# Fitting an antibody to a cysteine-rich CPCC domain

A phenylalanine on a loop of the target, a cysteine-rich CPCC domain-containing protein from Bacillota, meets the light chain of the starting antibody Fv. Elsewhere in the site lie a neighbouring arginine and glutamate, and a short strand that faces the heavy chain.

Target sequence: MGYRCLCCGYLTLPVPDREAIGYICPVCFWENDVFLKKYTHKSACNRSLTLQEGEKNFIKFGACQERLVQYVREPKEEEIPPYYS

Starting design: VH: DVQLQESGPSLVKPSQTLSLTCSVTGDTRYIKVWSWIRKFPGNRLEYMGYVKDSGYTFYNPSLKSRISITRDTSKNQYYLDLNSVTTEDTATYYCANGNLTYWGQGTLVTVSA VL: DIVLTQSPATLSVTPGNSVSLSCRASQSIDDKLHWYQQKSHESPRLLIKYASELQSGIPSRFSGSGSGTDFTLSINSVETEDFGMYFCQQSYVELLTFGGGTKLEIK

Predicted structure:
């Protein structure tokens, strides 16, 4: 059972996001940033992107940053939340 | 289950570099951040900083000119270098994961002439 | 730096009695406050995470409360194995900080 990545929403985290320090989501490549206070605050470990920008990039490119599209994978069936479909 | 163990010299002379190794065993698949903490005589704990498996580091500003934390992820080893030590650096040094849920046993380092 | 102020510095208690330890933060840290026990010559042991979540394997006589700036660790019916140092620690910002500690000792 996985926990929700804050950027792409898939259940790719092995522990809750507040505990997943430094973990990189394999589906969108967002690095989990436990010190990020707001959806619109910049995340230094994600090249100063906000979660808002990461989500938009994921929708547009398939990764939280366009340069990272070659490293991501599709979500596994168990990683897709019931409420996504 | 994760286990951490500090190793290195227990005695360092003033002005030298204190160098310690943290060796990690167990399931580290979801642990990406590794920290160093020290405890002074008198029970004061000080967070020294961390290194991510990516190589990114954060250092306590009070140590920033003297500290280096590095890693070798292929060996599951993490390193602390503290330059130009004085007797005030005498402390028990711990490594831990980023959440500080797993701690090493600690190693006492005495800085003395 | 976020300063954590623990009080009292020393707490003397007869086993079987209950105690409360205080930790006050210099600014709001939400629930990002954690409690550790450290006995002589041992590593710190996580007791409570996120102000009130009991860590796995910790006896239920330990509990935590508070949010924002004022936090409390409670030990219901202290046992002889509970004597030692107690530290609070915040994870609200990257520069993690610890309180100065409370020594729990036998009365």
């Amino acid at each position: 059972m996985g926990y929700r990545c804050l950027c792409c929403g898939y259940l790719t985290l092995p522990v809750p996001d507040r505990e997943a320090i430094g973990y990189i989501c394999p589906v969108c490549f967002w690095e989990n940033d436990v010190f990020l206070k707001k959806y619109t605050h910049k995340s230094a470990c994600n090249r100063s992107l906000t979660l808002q920008e990461g989500e938009k990039n994921f929708i547009k490119f398939g990764a939280c940053q366009e340069r990272l599209v070659q490293y991501v994978r599709e979500p596994k069936e168990e990683e897709i939340p019931p409420y996504y479909s | 289950d994760v286990q951490l163990q500090e190793s290195g010299p227990s005695l360092v002379k003033p002005s030298q570099t204190l160098s310690l190794t943290c060796s990690v065993t167990g399931d580290t698949r979801y642990i990406k951040v590794w920290s160093w903490i020290r405890k002074f005589p008198g029970n004061r704990l000080e967070y020294m900083g961390y290194v991510k498996d990516s190589g990114y580091t954060f250092y306590n500003p009070s140590l920033k000119s003297r500290i280096s934390i590095t890693r070798d992820t292929s060996k599951n080893q993490y390193y602390l270098d503290l330059n130009s030590v004085t007797t005030e650096d005498t402390a028990t040094y711990y490594c831990a994961n980023g959440n500080l849920t797993y701690w090493g046993q600690g190693t006492l380092v005495t800085v003395s002439a | 730096d976020i300063v954590l102020t623990q009080s009292p510095a020393t707490l003397s208690v007869t086993p079987g009695n209950s105690v409360s330890l205080s930790c006050r933060a210099s600014q709001s840290i939400d629930d990002k406050l954690h409690w550790y026990q450290q006995k002589s010559h041992e590593s710190p042991r996580l007791l409570i995470k996120y102000a009130s979540e009991l860590q796995s394997g910790i006896p239920s006589r330990f509990s935590g409360s508070g949010s924002g700036t004022d936090f409390t660790l409670s030990i219901n019916s202290v046992e002889t194995e509970d004597f030692g140092m107690y530290f609070c620690q915040q994870s609200y910002v990257e520069l993690l900080t610890f309180g100065g500690g409370t020594k729990l000792e036998i009365k």

Binder residues are labelled VH or VL, unlabelled residues belong to the target, and numbering is sequential along each chain. All structures and binding effects here are computed, and experiments would be needed to confirm them.

## The VL loops at F35 and R18

How does VL E94D compare with the starting design in affinity? It is predicted to fall far short. In CDR-L3, VL E94 rests against F35, whereas the aspartate variant has no reliable pose. The charge is unchanged, so the extra methylene of glutamate probably supplies needed reach or packing surface.

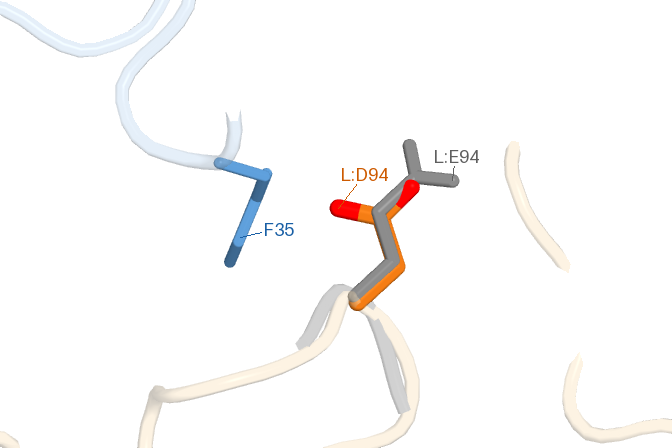
VL E94D beside F35, with the old side chain gray, the new one orange and the target blue. Dashes in these pictures mark polar contacts in a single prediction; a bond that most other predictions lack is treated as absent in the text.

Does VL L96D improve or worsen binding? It worsens predicted binding greatly. VL L96, also in CDR-L3, lies against the same F35 ring, and with aspartate the complex cannot be placed with confidence. A carboxylate is presumably a poor substitute for hydrocarbon beside an aromatic ring.

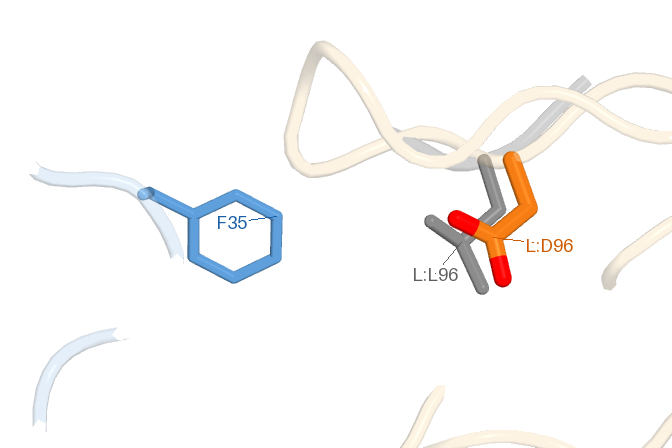
VL L96D beside target F35.

Which binds more strongly, VL Y50V or the starting design? The starting design, by a wide computed margin. VL Y50 in CDR-L2 hydrogen-bonds to the backbone of R18 and lies along R18 and E19. Valine has neither the hydroxyl nor the broad ring, which may explain why no dependable pose emerges.

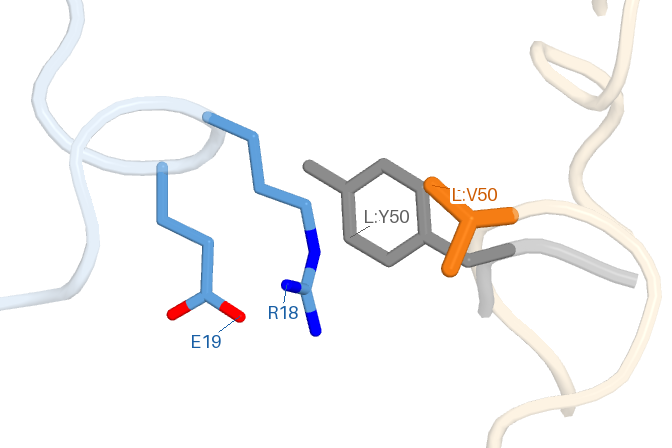
VL Y50V with target R18 and E19.

## CDR-H2 at E31

Is VH K52S a gain-of-affinity change? Yes, predicted affinity improves greatly. The lysine's salt bridge to E31 gives way to a serine hydrogen bond. VH S54 now bonds to E31 too, and VH Y56 settles against A44 and C45, although VL Y50 loses its contact with E19. The small side chain seems to let the whole loop approach, which is worth more than the ion pair. This variant becomes the working design.

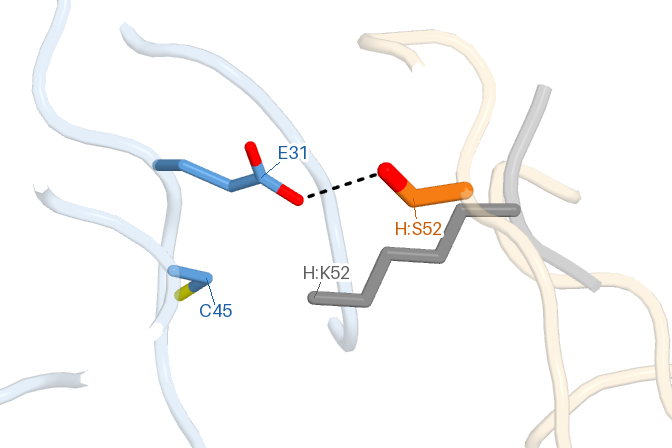
VH K52S with target E31 and C45.

## CDR-L3 and CDR-L1

How does VL V93F measure up to the working design? Its modelled binding is far weaker. VL V93 in CDR-L3 only grazes F35, while the phenylalanine finds no lasting contact and the pose shifts. The added bulk may disturb the loop that holds VL E94 and VL L96 against F35.

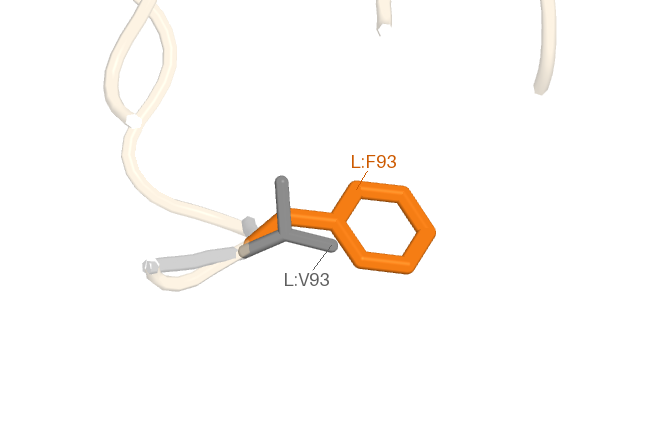
VL V93F, with no target residue near enough to be drawn.

Does VL D31E help or hurt binding? It is predicted to hurt badly. VL D31 in CDR-L1 formed a salt bridge with R18 at the start, but only brushes it in the working design. With glutamate there is no trustworthy pose. So faint a contact does not explain so large a loss.

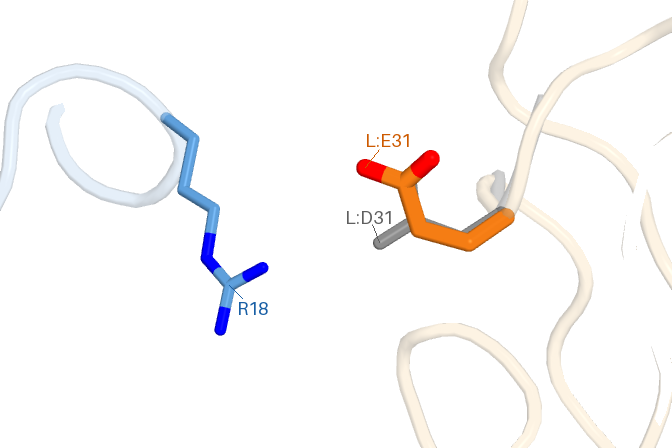
VL D31E beside target R18.

Which ranks higher, VL E94W or the working design? The working design is expected to bind much more strongly. Glutamate lies against F35, but tryptophan leaves the binding mode uncertain. Since the shorter aspartate also fares badly, the position appears to need something close to glutamate's length and shape.

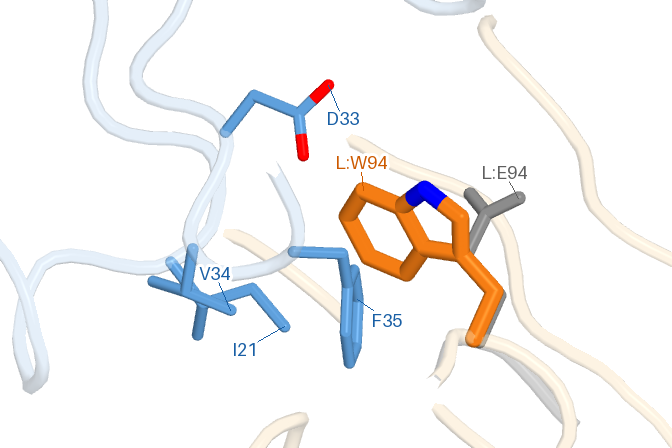
VL E94W with target I21, D33, V34 and F35.

## Around the stretch from R18 to I24

Do VH S54Y and VH N99I together raise affinity? No, they reduce predicted affinity. The tyrosine trades a hydrogen bond to E31 for contact with I24, and VH S52 loses its bond to E31 as well. In CDR-H3, isoleucine gives up the asparagine's bond to the E19 backbone and merely skims E19 and I21. Lost hydrogen bonds are a plausible cause, but this round cannot divide the blame.

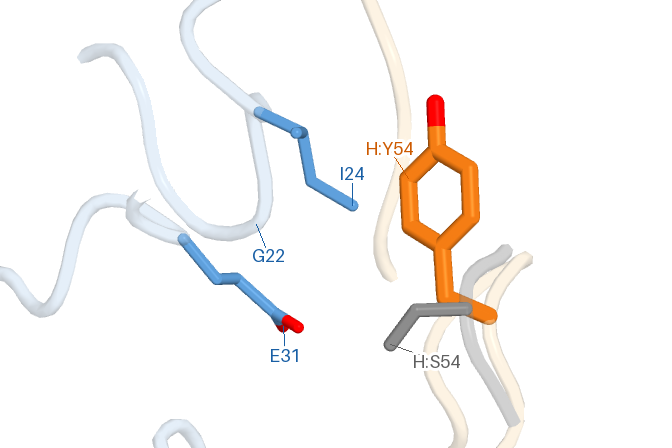
VH S54Y, from the pair with VH N99I, with target G22, I24 and E31.

How does VH S54Y alone compare with the working design? It falls far behind in predicted affinity. The serine that bonded to E31 is gone, and no convincing pose is found, suggesting that this spot needs a small polar group. VH N99I apparently softened the damage in the previous round, though the contacts do not show how.

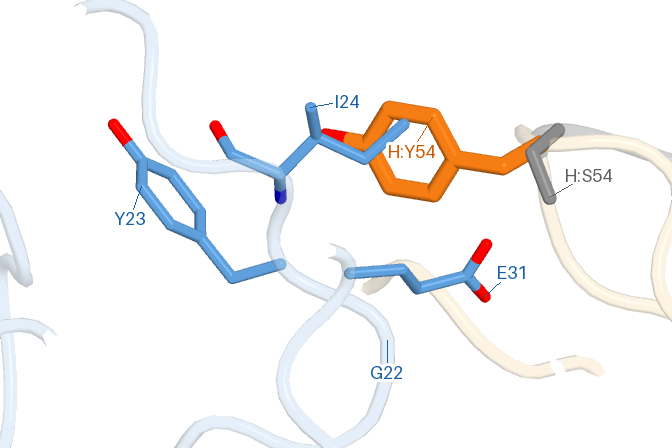
VH S54Y with target G22, Y23, I24 and E31.

Does pairing VH D53Q with VL D31E improve or worsen binding? It improves computed binding, and both changes enter the working design. VH position 53, in CDR-H2, has no stable target contact before or after, and VL E31 loses the aspartate's faint touch on R18. Elsewhere, VL E53 no longer sits close to the like-charged E19, which may ease repulsion. Because VL D31E alone was harmful, VH D53Q appears to make the difference in this pairing, but direct contacts do not explain why.

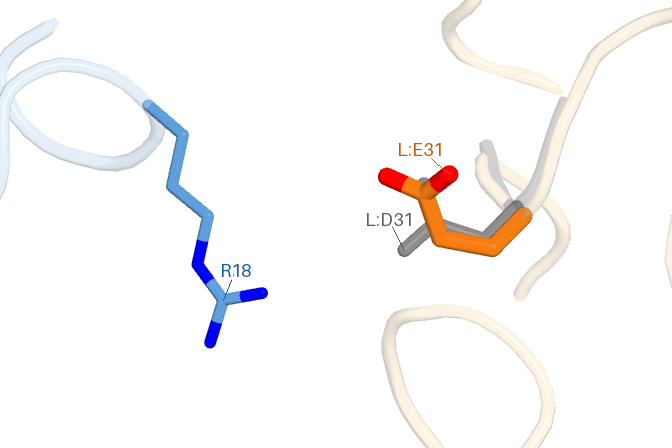
VL D31E, from the pair with VH D53Q, beside target R18.

Which binds more strongly, VH K32F or the working design? The variant is predicted to be stronger, and it is carried forward. In CDR-H1, the lysine lay against G22 and Y23, and the ring extends that contact across A20 and I21. VH Y30 also reaches V15, while VH Q53 bonds to the G22 backbone and meets I24. VH N99 loses its bond to the E19 backbone. A flat, nonpolar ring probably suits this uncharged stretch, where glycine leaves the backbone accessible.

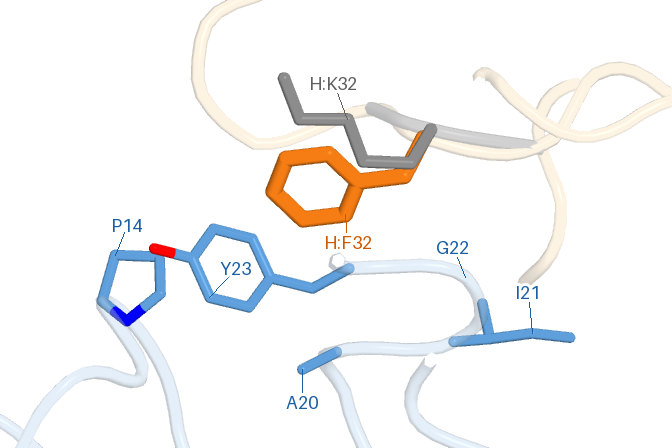
VH K32F with target P14, A20, I21, G22 and Y23.

## Contacts with I21, E31 and K37

Do VH V33A and VL Y92L together bring a gain in affinity? No, predicted affinity is about the same, and neither is kept. Alanine in CDR-H1 still touches I21, as valine did. Leucine in CDR-L3 stays against K37, although the backbone hydrogen bond to it disappears. Both positions seem to accept smaller nonpolar groups, at least in combination.

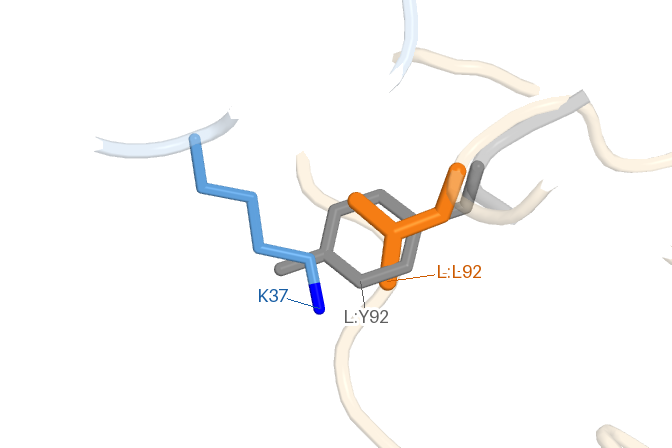
VL Y92L, from the pair with VH V33A, beside target K37.

How does VH S52R fare against the working design? It is modelled as far weaker. Arginine replaces the hydrogen bond to E31 with a salt bridge, bonds to the N32 backbone and touches C45, while VH Q53 loses contact with I24. These new contacts look attractive, yet lysine and arginine both trail serine here. A long, charged side chain may keep the loop from seating well.

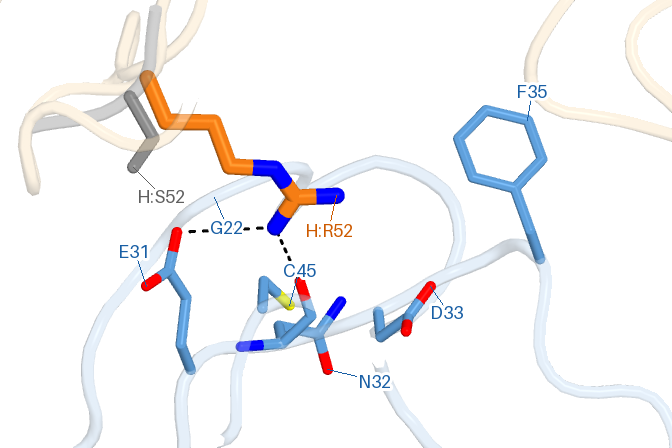
VH S52R with target residues including E31, N32 and C45.

Does VL Y92N strengthen or weaken binding? Neither, as it looks neutral in the prediction, so tyrosine stays. Asparagine keeps the backbone hydrogen bond to K37 but loses the packing, and VL K32 now lies near the like-charged K37. Taken with the leucine variant, this suggests that the ring is dispensable.

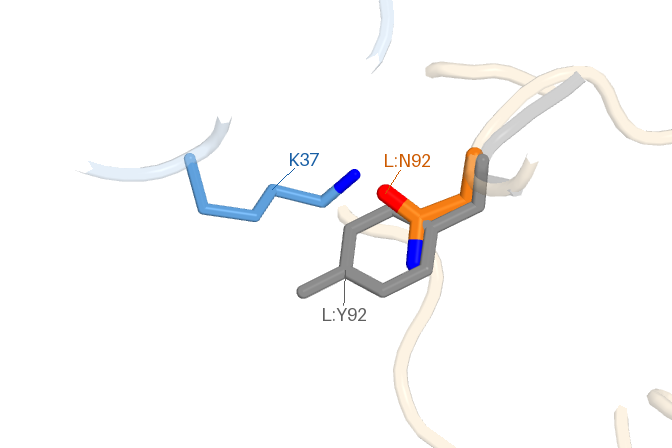
VL Y92N beside target K37.

## The target loops at P14 and A44

Which is the stronger binder, VH Y30W or the working design? They look equivalent in computed affinity, and the change is not adopted. Either ring in CDR-H1 rests on P14 and V15, so tyrosine probably already covers the useful nonpolar surface.

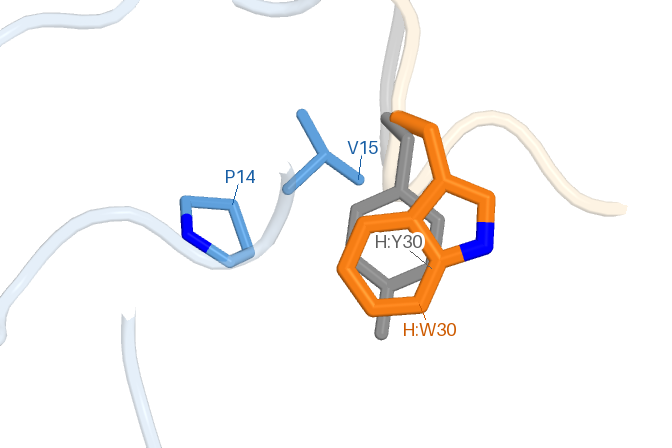
VH Y30W with target P14 and V15.

Does VH Y56G increase affinity? No, it lowers predicted affinity. Glycine loses the ring's contact with A44 and C45. The bond from VH S52 to E31 and the contact of VH Q53 with I24 go too, so the tyrosine may also steady the rest of CDR-H2.

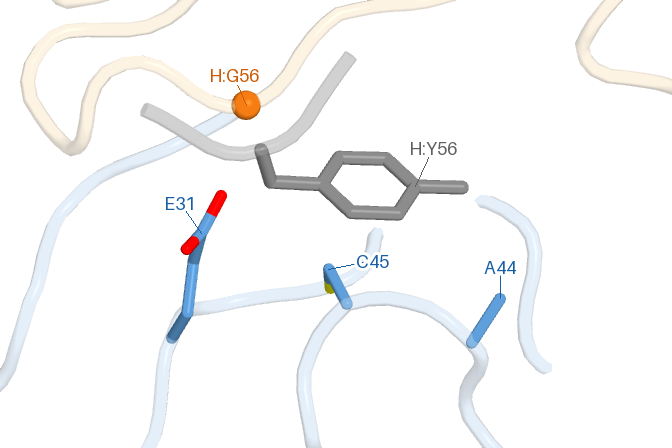
VH Y56G with target E31, A44 and C45.

## The whole interface

The best design carries VH K32F, VH K52S, VH D53Q and VL D31E. It has a confidently modelled interface and is predicted to bind far better than the start.

Final design: VH: DVQLQESGPSLVKPSQTLSLTCSVTGDTRYIFVWSWIRKFPGNRLEYMGYVSQSGYTFYNPSLKSRISITRDTSKNQYYLDLNSVTTEDTATYYCANGNLTYWGQGTLVTVSA VL: DIVLTQSPATLSVTPGNSVSLSCRASQSIDEKLHWYQQKSHESPRLLIKYASELQSGIPSRFSGSGSGTDFTLSINSVETEDFGMYFCQQSYVELLTFGGGTKLEIK

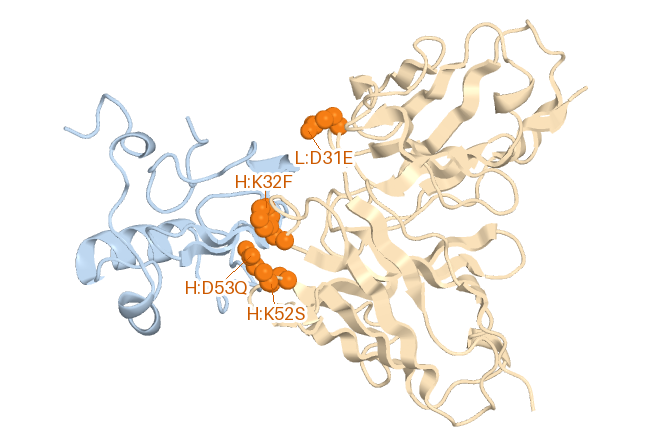
The final complex, with the target pale blue, the binder pale orange and the side chains that differ from the start as orange spheres.

The predictions favor small hydrogen-bonding side chains at VH 52 and VH 54, facing E31, and aromatic rings at VH 32, over A20 to Y23, and at VH 56, against A44 and C45. They favor glutamine at VH 53, and support VL D31E only in its company. On the light chain, they favor keeping VL Y50 against R18, and VL E94 and VL L96 against F35. VH 30, VH 33 and VL 92 appear more forgiving.

They argue against long cations at VH 52, even when a salt bridge forms, against bulky rings at VH 54, VL 93 or VL 94, and against aspartate at either of the positions that hold F35.